# Side-chain replacements in a minibinder for YraN

A phenylalanine in the C-terminal loop of the target, a YraN family protein from Thermosynechococcus, marked one edge of the binding site. The rest spanned a helix, several strands and loops bearing acidic residues. The binder was a 67-residue, two-helix miniprotein. All structures and binding outcomes here were predicted from modeled complexes, and none was measured.

Target sequence: MRHVGDRGEAVVAAWLQTQRCQILAQNWSCPWGELDIVACDSEGAVHFVEVKTRRSHNWDSDGLGAISPSKQRRLILAAQAFLECQPQWQDRPCCFDVALVRYRAGTYRLHRYLEHAFTLDFTN

Starting binder: SREERLLRRFLRQVKLMIRQAQGRILSIEREARRTGDLEEMRRKIEEVLRELAEAARRAFERYLRQL

Co-folded model of the target and the binder:
């Protein structure tokens, strides 16, 4: 039985499919963290997509500042676990992305999609 | 052993850094095909490579300090 993510995640997954991406997983979890959406693009790269939903109409351009160092660490560990469990994907190029979703009056809409939201550094 | 765990951790970190660098380069090439701006593509790829080398060096130094 697949897990139903929130409607923001569903909007992003649908949008990724219009971009010719294959959805590999949604709400994938391990002991160290969770991955909202994992997708493979048409060039074979694996995207780990964090979905952030906001109700505020006040969007600034600093969407990258919304992923804390501790959240980044959990995403990295979960991505490593995912790849180790998935031999067919483990040697693919990868990206860590953020999808910004606006919720307003019961409607979820993709506001902005940010590829390469942070650079891996393993600072612990 | 402890030393083997430390080496494997370091290698896993570098492996993921390389995959991310590959993903960044693919994105840069895709953008350059749209814009035709090969000079910007070269500059961005060189930056990715410098960042990768620096991150890998820092990870290696941390590994050595833990031995």
């Amino acid at each position: 039985m697949r897990h139903v993510g929130d409607r923001g995640e569903a909007v992003v997954a649908a949008w990724l499919q219009t971009q010719r991406c294959q959805i590999l997983a949604q709400n994938w979890s391990c002991p160290w963290g969770e991955l909202d959406i994992v997708a493979c693009d048409s060039e074979g790269a694996v995207h780990f997509v964090e979905v952030k939903t906001r109700r505020s109409h006040n969007w600034d351009s600093d969407g990258l500042g919304a992923i804390s160092p501790s959240k980044q660490r959990r995403l990295i560990l979960a991505a490593q676990a995912f790849l180790e469990c998935q031999p067919q994907w483990q040697d693919r190029p990868c990206c860590f992305d953020v999808a910004l979703v606006r919720y307003r009056a019961g409607t979820y809409r993709l506001h902005r999609y940010l590829e390469h939201a942070f650079t891996l550094d393993f600072t612990n | 052993s402890r030393e083997e765990r430390l080496l494997r951790r370091f290698l896993r970190q570098v492996k993921l850094m390389i995959r991310q660098a590959q993903g960044r380069i693919l994105s840069i090439e895709r953008e350059a095909r749209r814009t035709g701006d090969l000079e910007e593509m070269r500059r961005k790829i060189e930056e990715v490579l410098r960042e990768l080398a620096e991150a890998a060096r820092r990870a290696f130094e941390r590994y050595l300090r833990q031995l």

The binder's first helix made nearly all the starting contacts. Its Q13, L16 and M17 gathered around target F122, its R19 and Q20 hydrogen-bonded to the target's backbone, and its R30 and R33 met acidic side chains. Each variant carried one replacement and was compared with its parent, the best design up to that point.

## 1. Q to K at position 22

Computed against the parent, Q to K at position 22 was about flat for binding. Both side chains rested against target P93, probably through the methylene groups they share. Nearby, binder R19 lost its salt bridge to target D91 and gained contact with P93. The replacement was not kept.

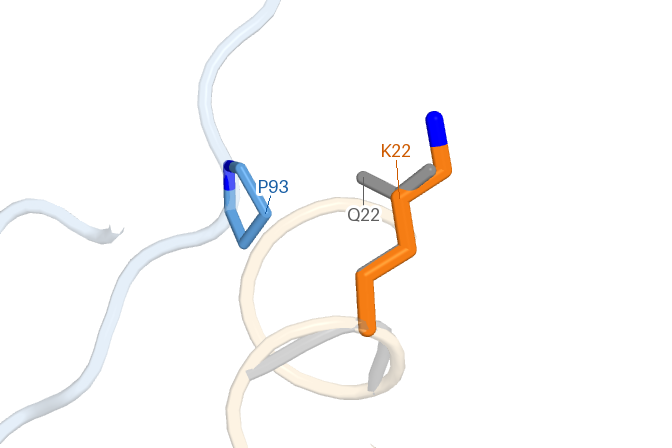
Position 22 beside target P93, with the old Q in gray, the new K in orange and the target in blue. Each close-up shows one of several predicted models, with close polar atoms joined by dashes; the description keeps to bonds found in a majority of the models.

## 2. R to E at position 58

With R to E at position 58, the complex was predicted to form less readily. On the second helix, arginine had only grazed target D121, and glutamate made no lasting contact. Binder Q20 also lost touch with target H116. Placing a negative charge near an aspartate may explain the setback.

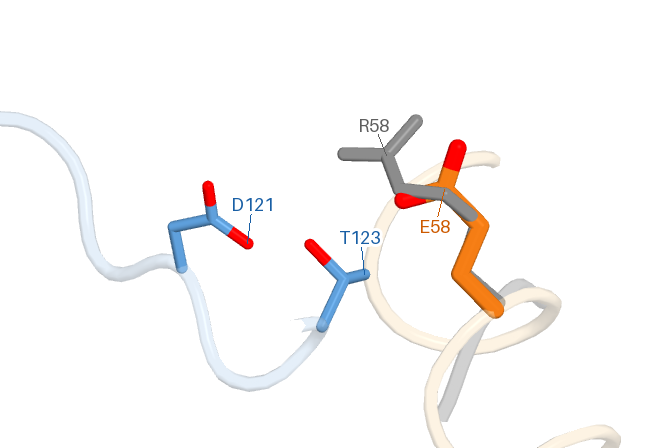
R to E at position 58, with target D121 and T123.

## 3. S to V at position 27

Modeling S to V at position 27 appeared to impair binding. Serine had hydrogen-bonded to target E115, whereas valine could only lean against it. Binder L16 and Q20 also shifted, with Q20 losing its bond to the backbone of target F118. Leaving a carboxylate beside a nonpolar group was a plausible cost.

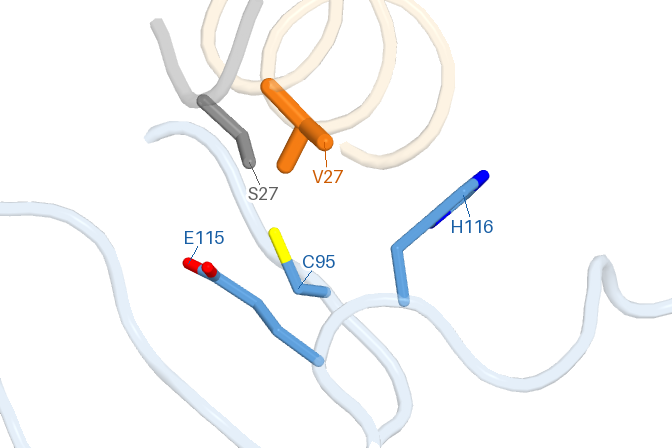
S to V at position 27, with target C95, E115 and H116.

## 4. R to N at position 24

Replacing R with N at position 24 was expected to give poorer binding. Like arginine, asparagine touched target H116 and hydrogen-bonded to it, so the contacts did not explain the result. Asparagine's lower helix propensity or the loss of positive charge may have mattered.

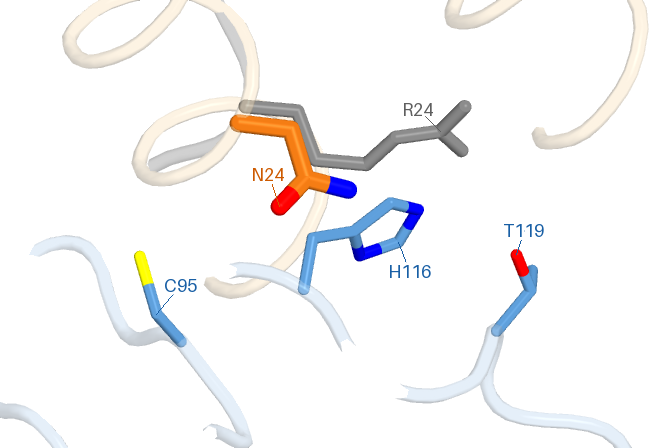
R to N at position 24, with target C95, H116 and T119.

## 5. Q to A at position 13

When Q to A at position 13 was evaluated, the variant was predicted to bind about as strongly as the parent. Alanine still reached target F122, suggesting that glutamine's amide had added little. The starting design remained the parent.

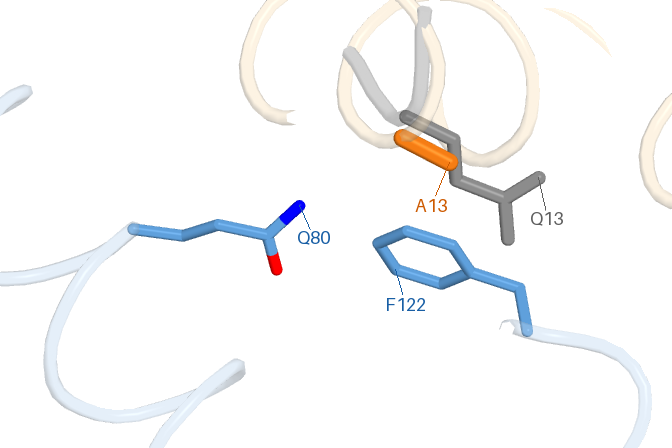
Q to A at position 13, with target Q80 and F122.

## 6. R to T at position 19

By the model's reckoning, R to T at position 19 made a weaker binder. Arginine had formed a salt bridge with target D91 and a hydrogen bond to the backbone of Q90. Threonine lost both, although it touched D91 and R92 and kept the main-chain bond to C94. It was probably too short to reach Q90, and a new bond from binder K15 to that residue apparently did not compensate.

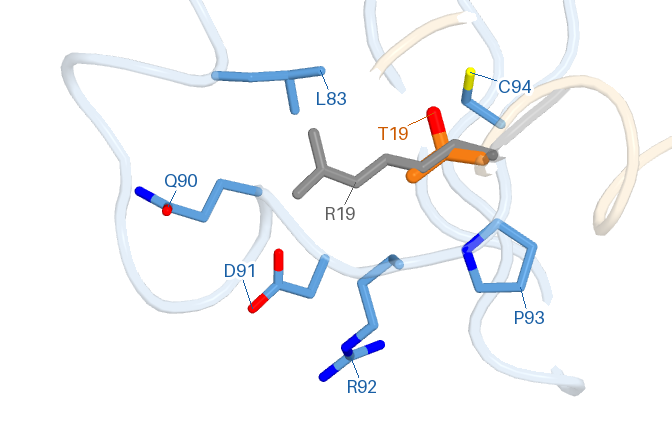
R to T at position 19, with target L83 and Q90 through C94.

## 7. R to F at position 30

The computed effect of R to F at position 30 was negative for binding. Arginine had formed salt bridges with target E43 and E115, while phenylalanine merely brushed E43. Binder R33 lost its bridge to E43 too. The aromatic ring probably suited this acidic patch poorly because it offered neither charge nor a hydrogen-bond donor.

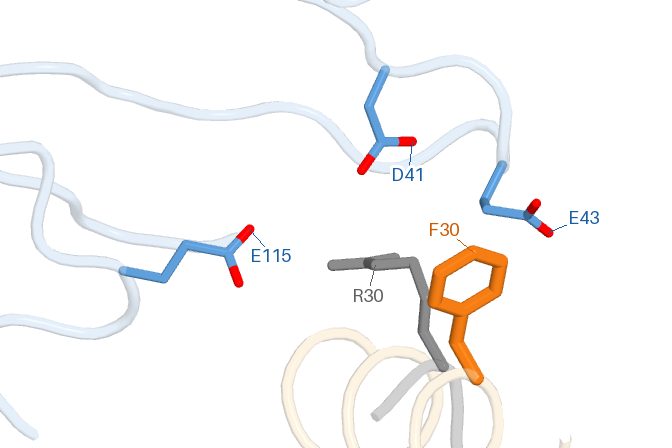
R to F at position 30, with target D41, E43 and E115.

## 8. R to V at position 19

Given R to V at position 19, the binder was expected to associate less readily with the target. Valine sat against target D91, R92 and C94 but lost arginine's polar side-chain contacts, and binder K15 again bonded to Q90. Farther along the helix, R30 lost its bridge to target E115. Together with threonine, this suggested that short, beta-branched residues fitted poorly here.

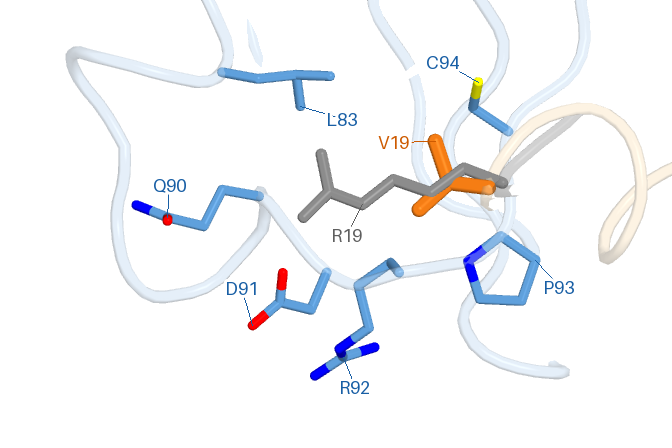
R to V at position 19, with target L83 and Q90 through C94.

## 9. S to H at position 27

The next model, with S to H at position 27, appeared to bind less well. Histidine retained the hydrogen bond to target E115 and pressed against both E115 and H116, while binder Q20 lost contact with H116. The hydrogen bond alone was therefore not enough, perhaps because a rigid ring crowded this spot.

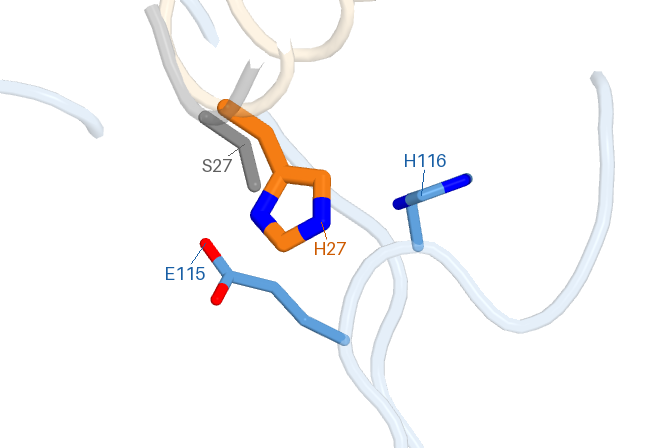
S to H at position 27, with target E115 and H116.

## 10. Q to N at position 13

With Q to N at position 13, predicted binding was better. Asparagine stayed against target F122 and added a hydrogen bond to Q80 on the target's helix. Binder R12 gained contact with Q80, M17 reached target L120, and L16 exchanged F122 for F96. Since alanine had changed little, the gain probably came from where the shorter side chain placed its amide. This variant became the parent.

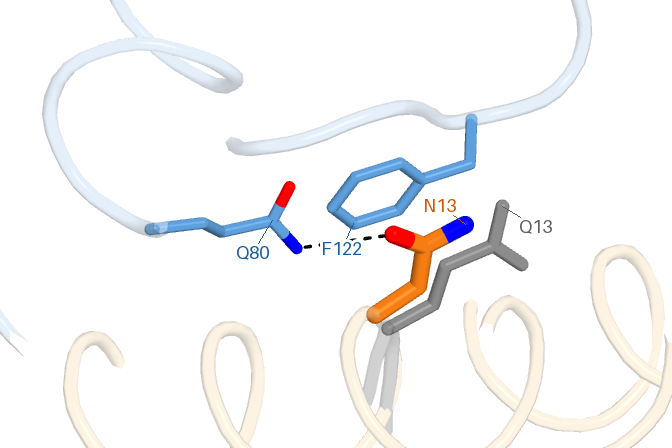
Q to N at position 13, with target Q80 and F122.

## 11. S to R at position 27

On evaluation, S to R at position 27 gave about the same predicted binding as the new parent. Arginine lay along target E115 and formed a salt bridge in place of serine's hydrogen bond. Its flexibility may have let it fit where histidine had not. Serine was retained.

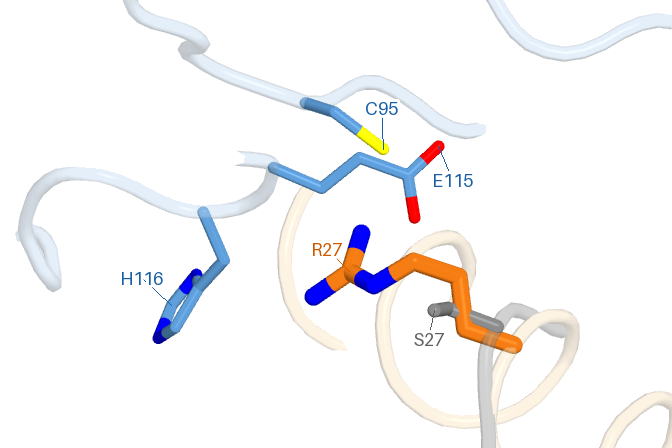
S to R at position 27, with target C95, E115 and H116.

## 12. M to Y at position 17

The model rated the variant with M to Y at position 17 a far weaker binder. Methionine had touched target L120 and F122, but tyrosine kept only L120, and binder L16 lost target F96. New contacts appeared farther away, from binder R19 to target L83 and S27 to H116. The bulky ring probably disturbed a hydrophobic cluster that had accommodated a flexible chain.

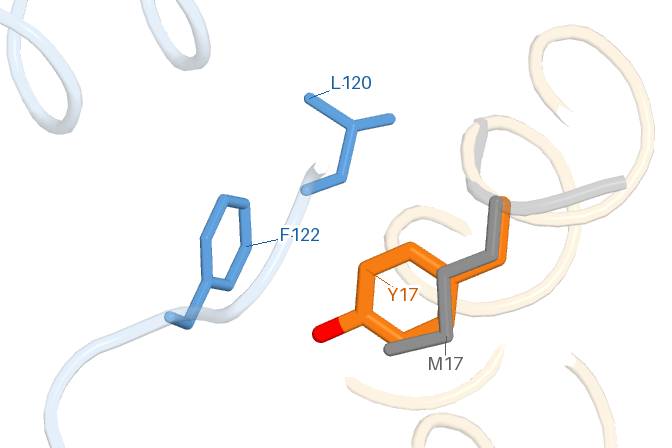
M to Y at position 17, with target L120 and F122.

## 13. R to Q at position 19

Against the parent, R to Q at position 19 was computed to be positive for binding. Glutamine kept the hydrogen bonds to the backbone of target Q90 and C94 and added one to that of R92. Arginine's salt bridge to D91 disappeared, but binder K15 formed one instead. Unlike threonine or valine, glutamine seemed to have the reach and polar groups to engage this loop's backbone. The variant became the parent, carrying N13 and Q19.

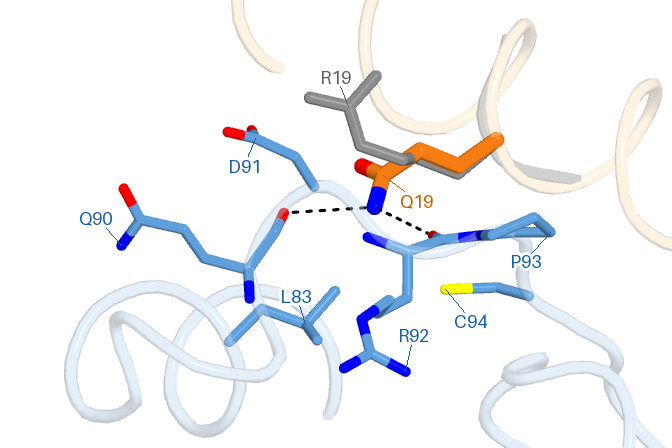
R to Q at position 19, with target L83 and Q90 through C94.

## 14. E to K at position 40

After E to K at position 40, the complex was predicted to form about as readily. Neither residue made a lasting target contact from this part of the second helix, which probably explained why reversing the charge mattered so little. The parent was unchanged.

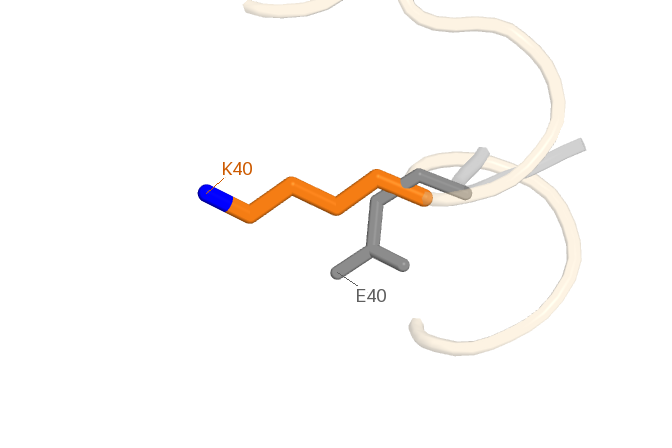
E to K at position 40, with no target residue close enough to be drawn.

## 15. R to P at position 24

As modeled, R to P at position 24 appeared to impair binding severely. Proline lost arginine's contact with target H116. Binder R12, Q20 and L26 lost contact with target Q80, L120 and P93, respectively, although Q20 and R58 made new contacts. Proline lacks the backbone NH a helix needs, so these widespread changes may have reflected distortion of the main binding helix.

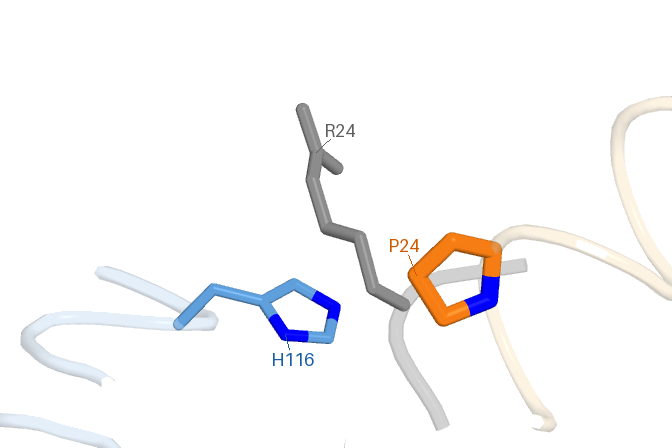
R to P at position 24, with target H116.

## 16. R to E at position 62

If R was replaced with E at position 62, binding was expected to be comparable. Arginine had hydrogen-bonded to the backbone of target F122 and T123, whereas glutamate only skimmed those residues. The bonds apparently contributed little, perhaps because they lay at the edge of the site. Arginine stayed in the parent.

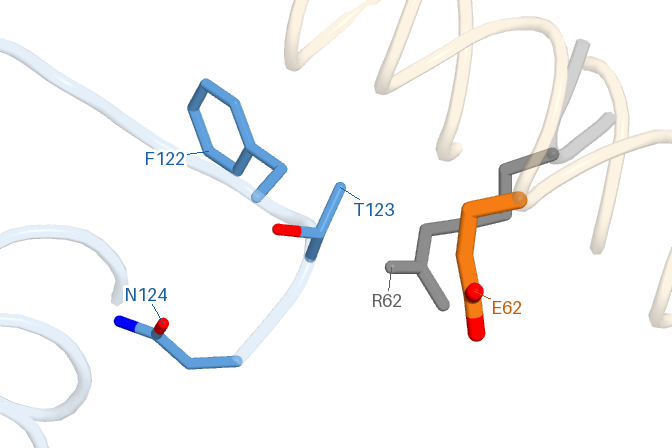
R to E at position 62, with target F122, T123 and N124.

## 17. S to T at position 27

Evaluation of S to T at position 27 predicted binding about as strong as the parent's. Threonine preserved the hydrogen bond to target E115 and also nestled against it. The similarly shaped valine had fared worse in an earlier parent, which pointed to the hydroxyl as the useful feature. The replacement was not carried forward.

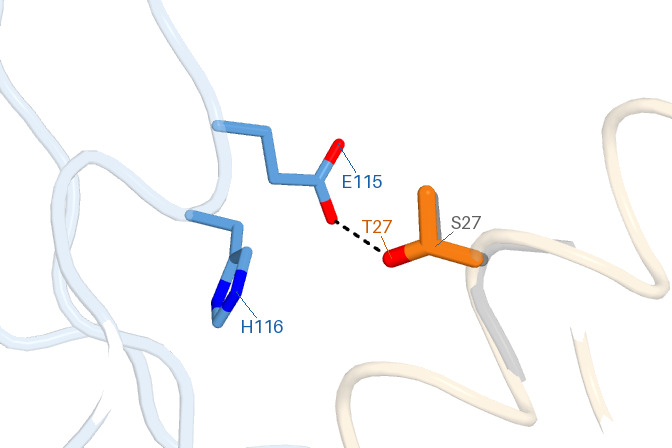
S to T at position 27, with target E115 and H116.

## 18. M to E at position 17

In the model's estimate, M to E at position 17 produced a weaker binder. Methionine had rested against target F122, while glutamate made only glancing contact with it and L120. Binder L16 lost target L120, and Q20 lost its bond to the F118 backbone while gaining contact with F96. A carboxylate was probably a poor match for this nonpolar surface.

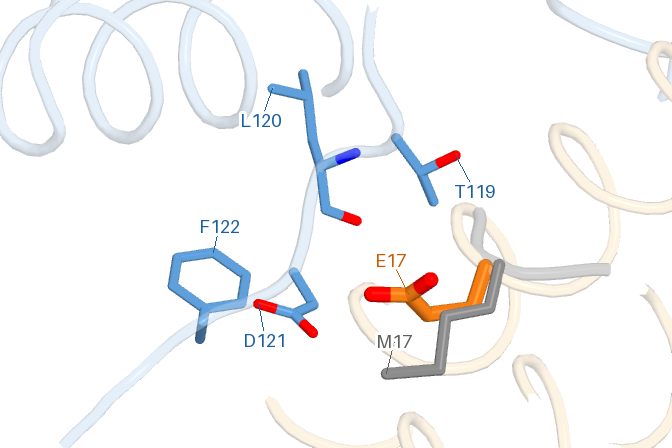
M to E at position 17, with target T119, L120, D121 and F122.

## The final design and what the target wanted

The best design was variant 13, which combined Q to N at position 13 with R to Q at position 19. It was predicted to bind far better than the starting design, and its interface was modeled with confidence.

Final binder: SREERLLRRFLRNVKLMIQQAQGRILSIEREARRTGDLEEMRRKIEEVLRELAEAARRAFERYLRQL

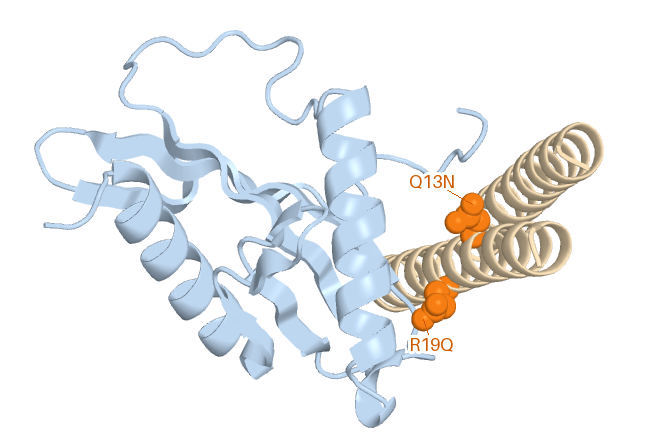
The whole final complex, with the target in pale blue, the binder in pale orange and the side chains that differ from the start as orange spheres.

The predictions favored an intact first helix with a flexible, nonpolar residue at position 17, where methionine met target F122. Around it, asparagine was preferred at 13 to bond with target Q80, and glutamine at 19 to engage the backbone of Q90 and R92. Binder L16, against target F96 and L120, and Q20, bonded to the F118 and L120 backbone, also carried the modeled interface, although neither was varied.

Toward target E43, E115 and H116, the predictions favored arginine at binder positions 24 and 30, and a small hydroxyl residue or arginine at 27. Arginine was also preferred to glutamate at 58, near target D121. Positions 22, 40 and 62 each tolerated the one replacement tried.

The choices to avoid, as predicted, were above all tyrosine at 17 and proline at 24. Also disfavored were glutamate at 17 or 58, short branched residues at 19, asparagine at 24, valine or histidine at 27, and phenylalanine in place of the positive charge at 30.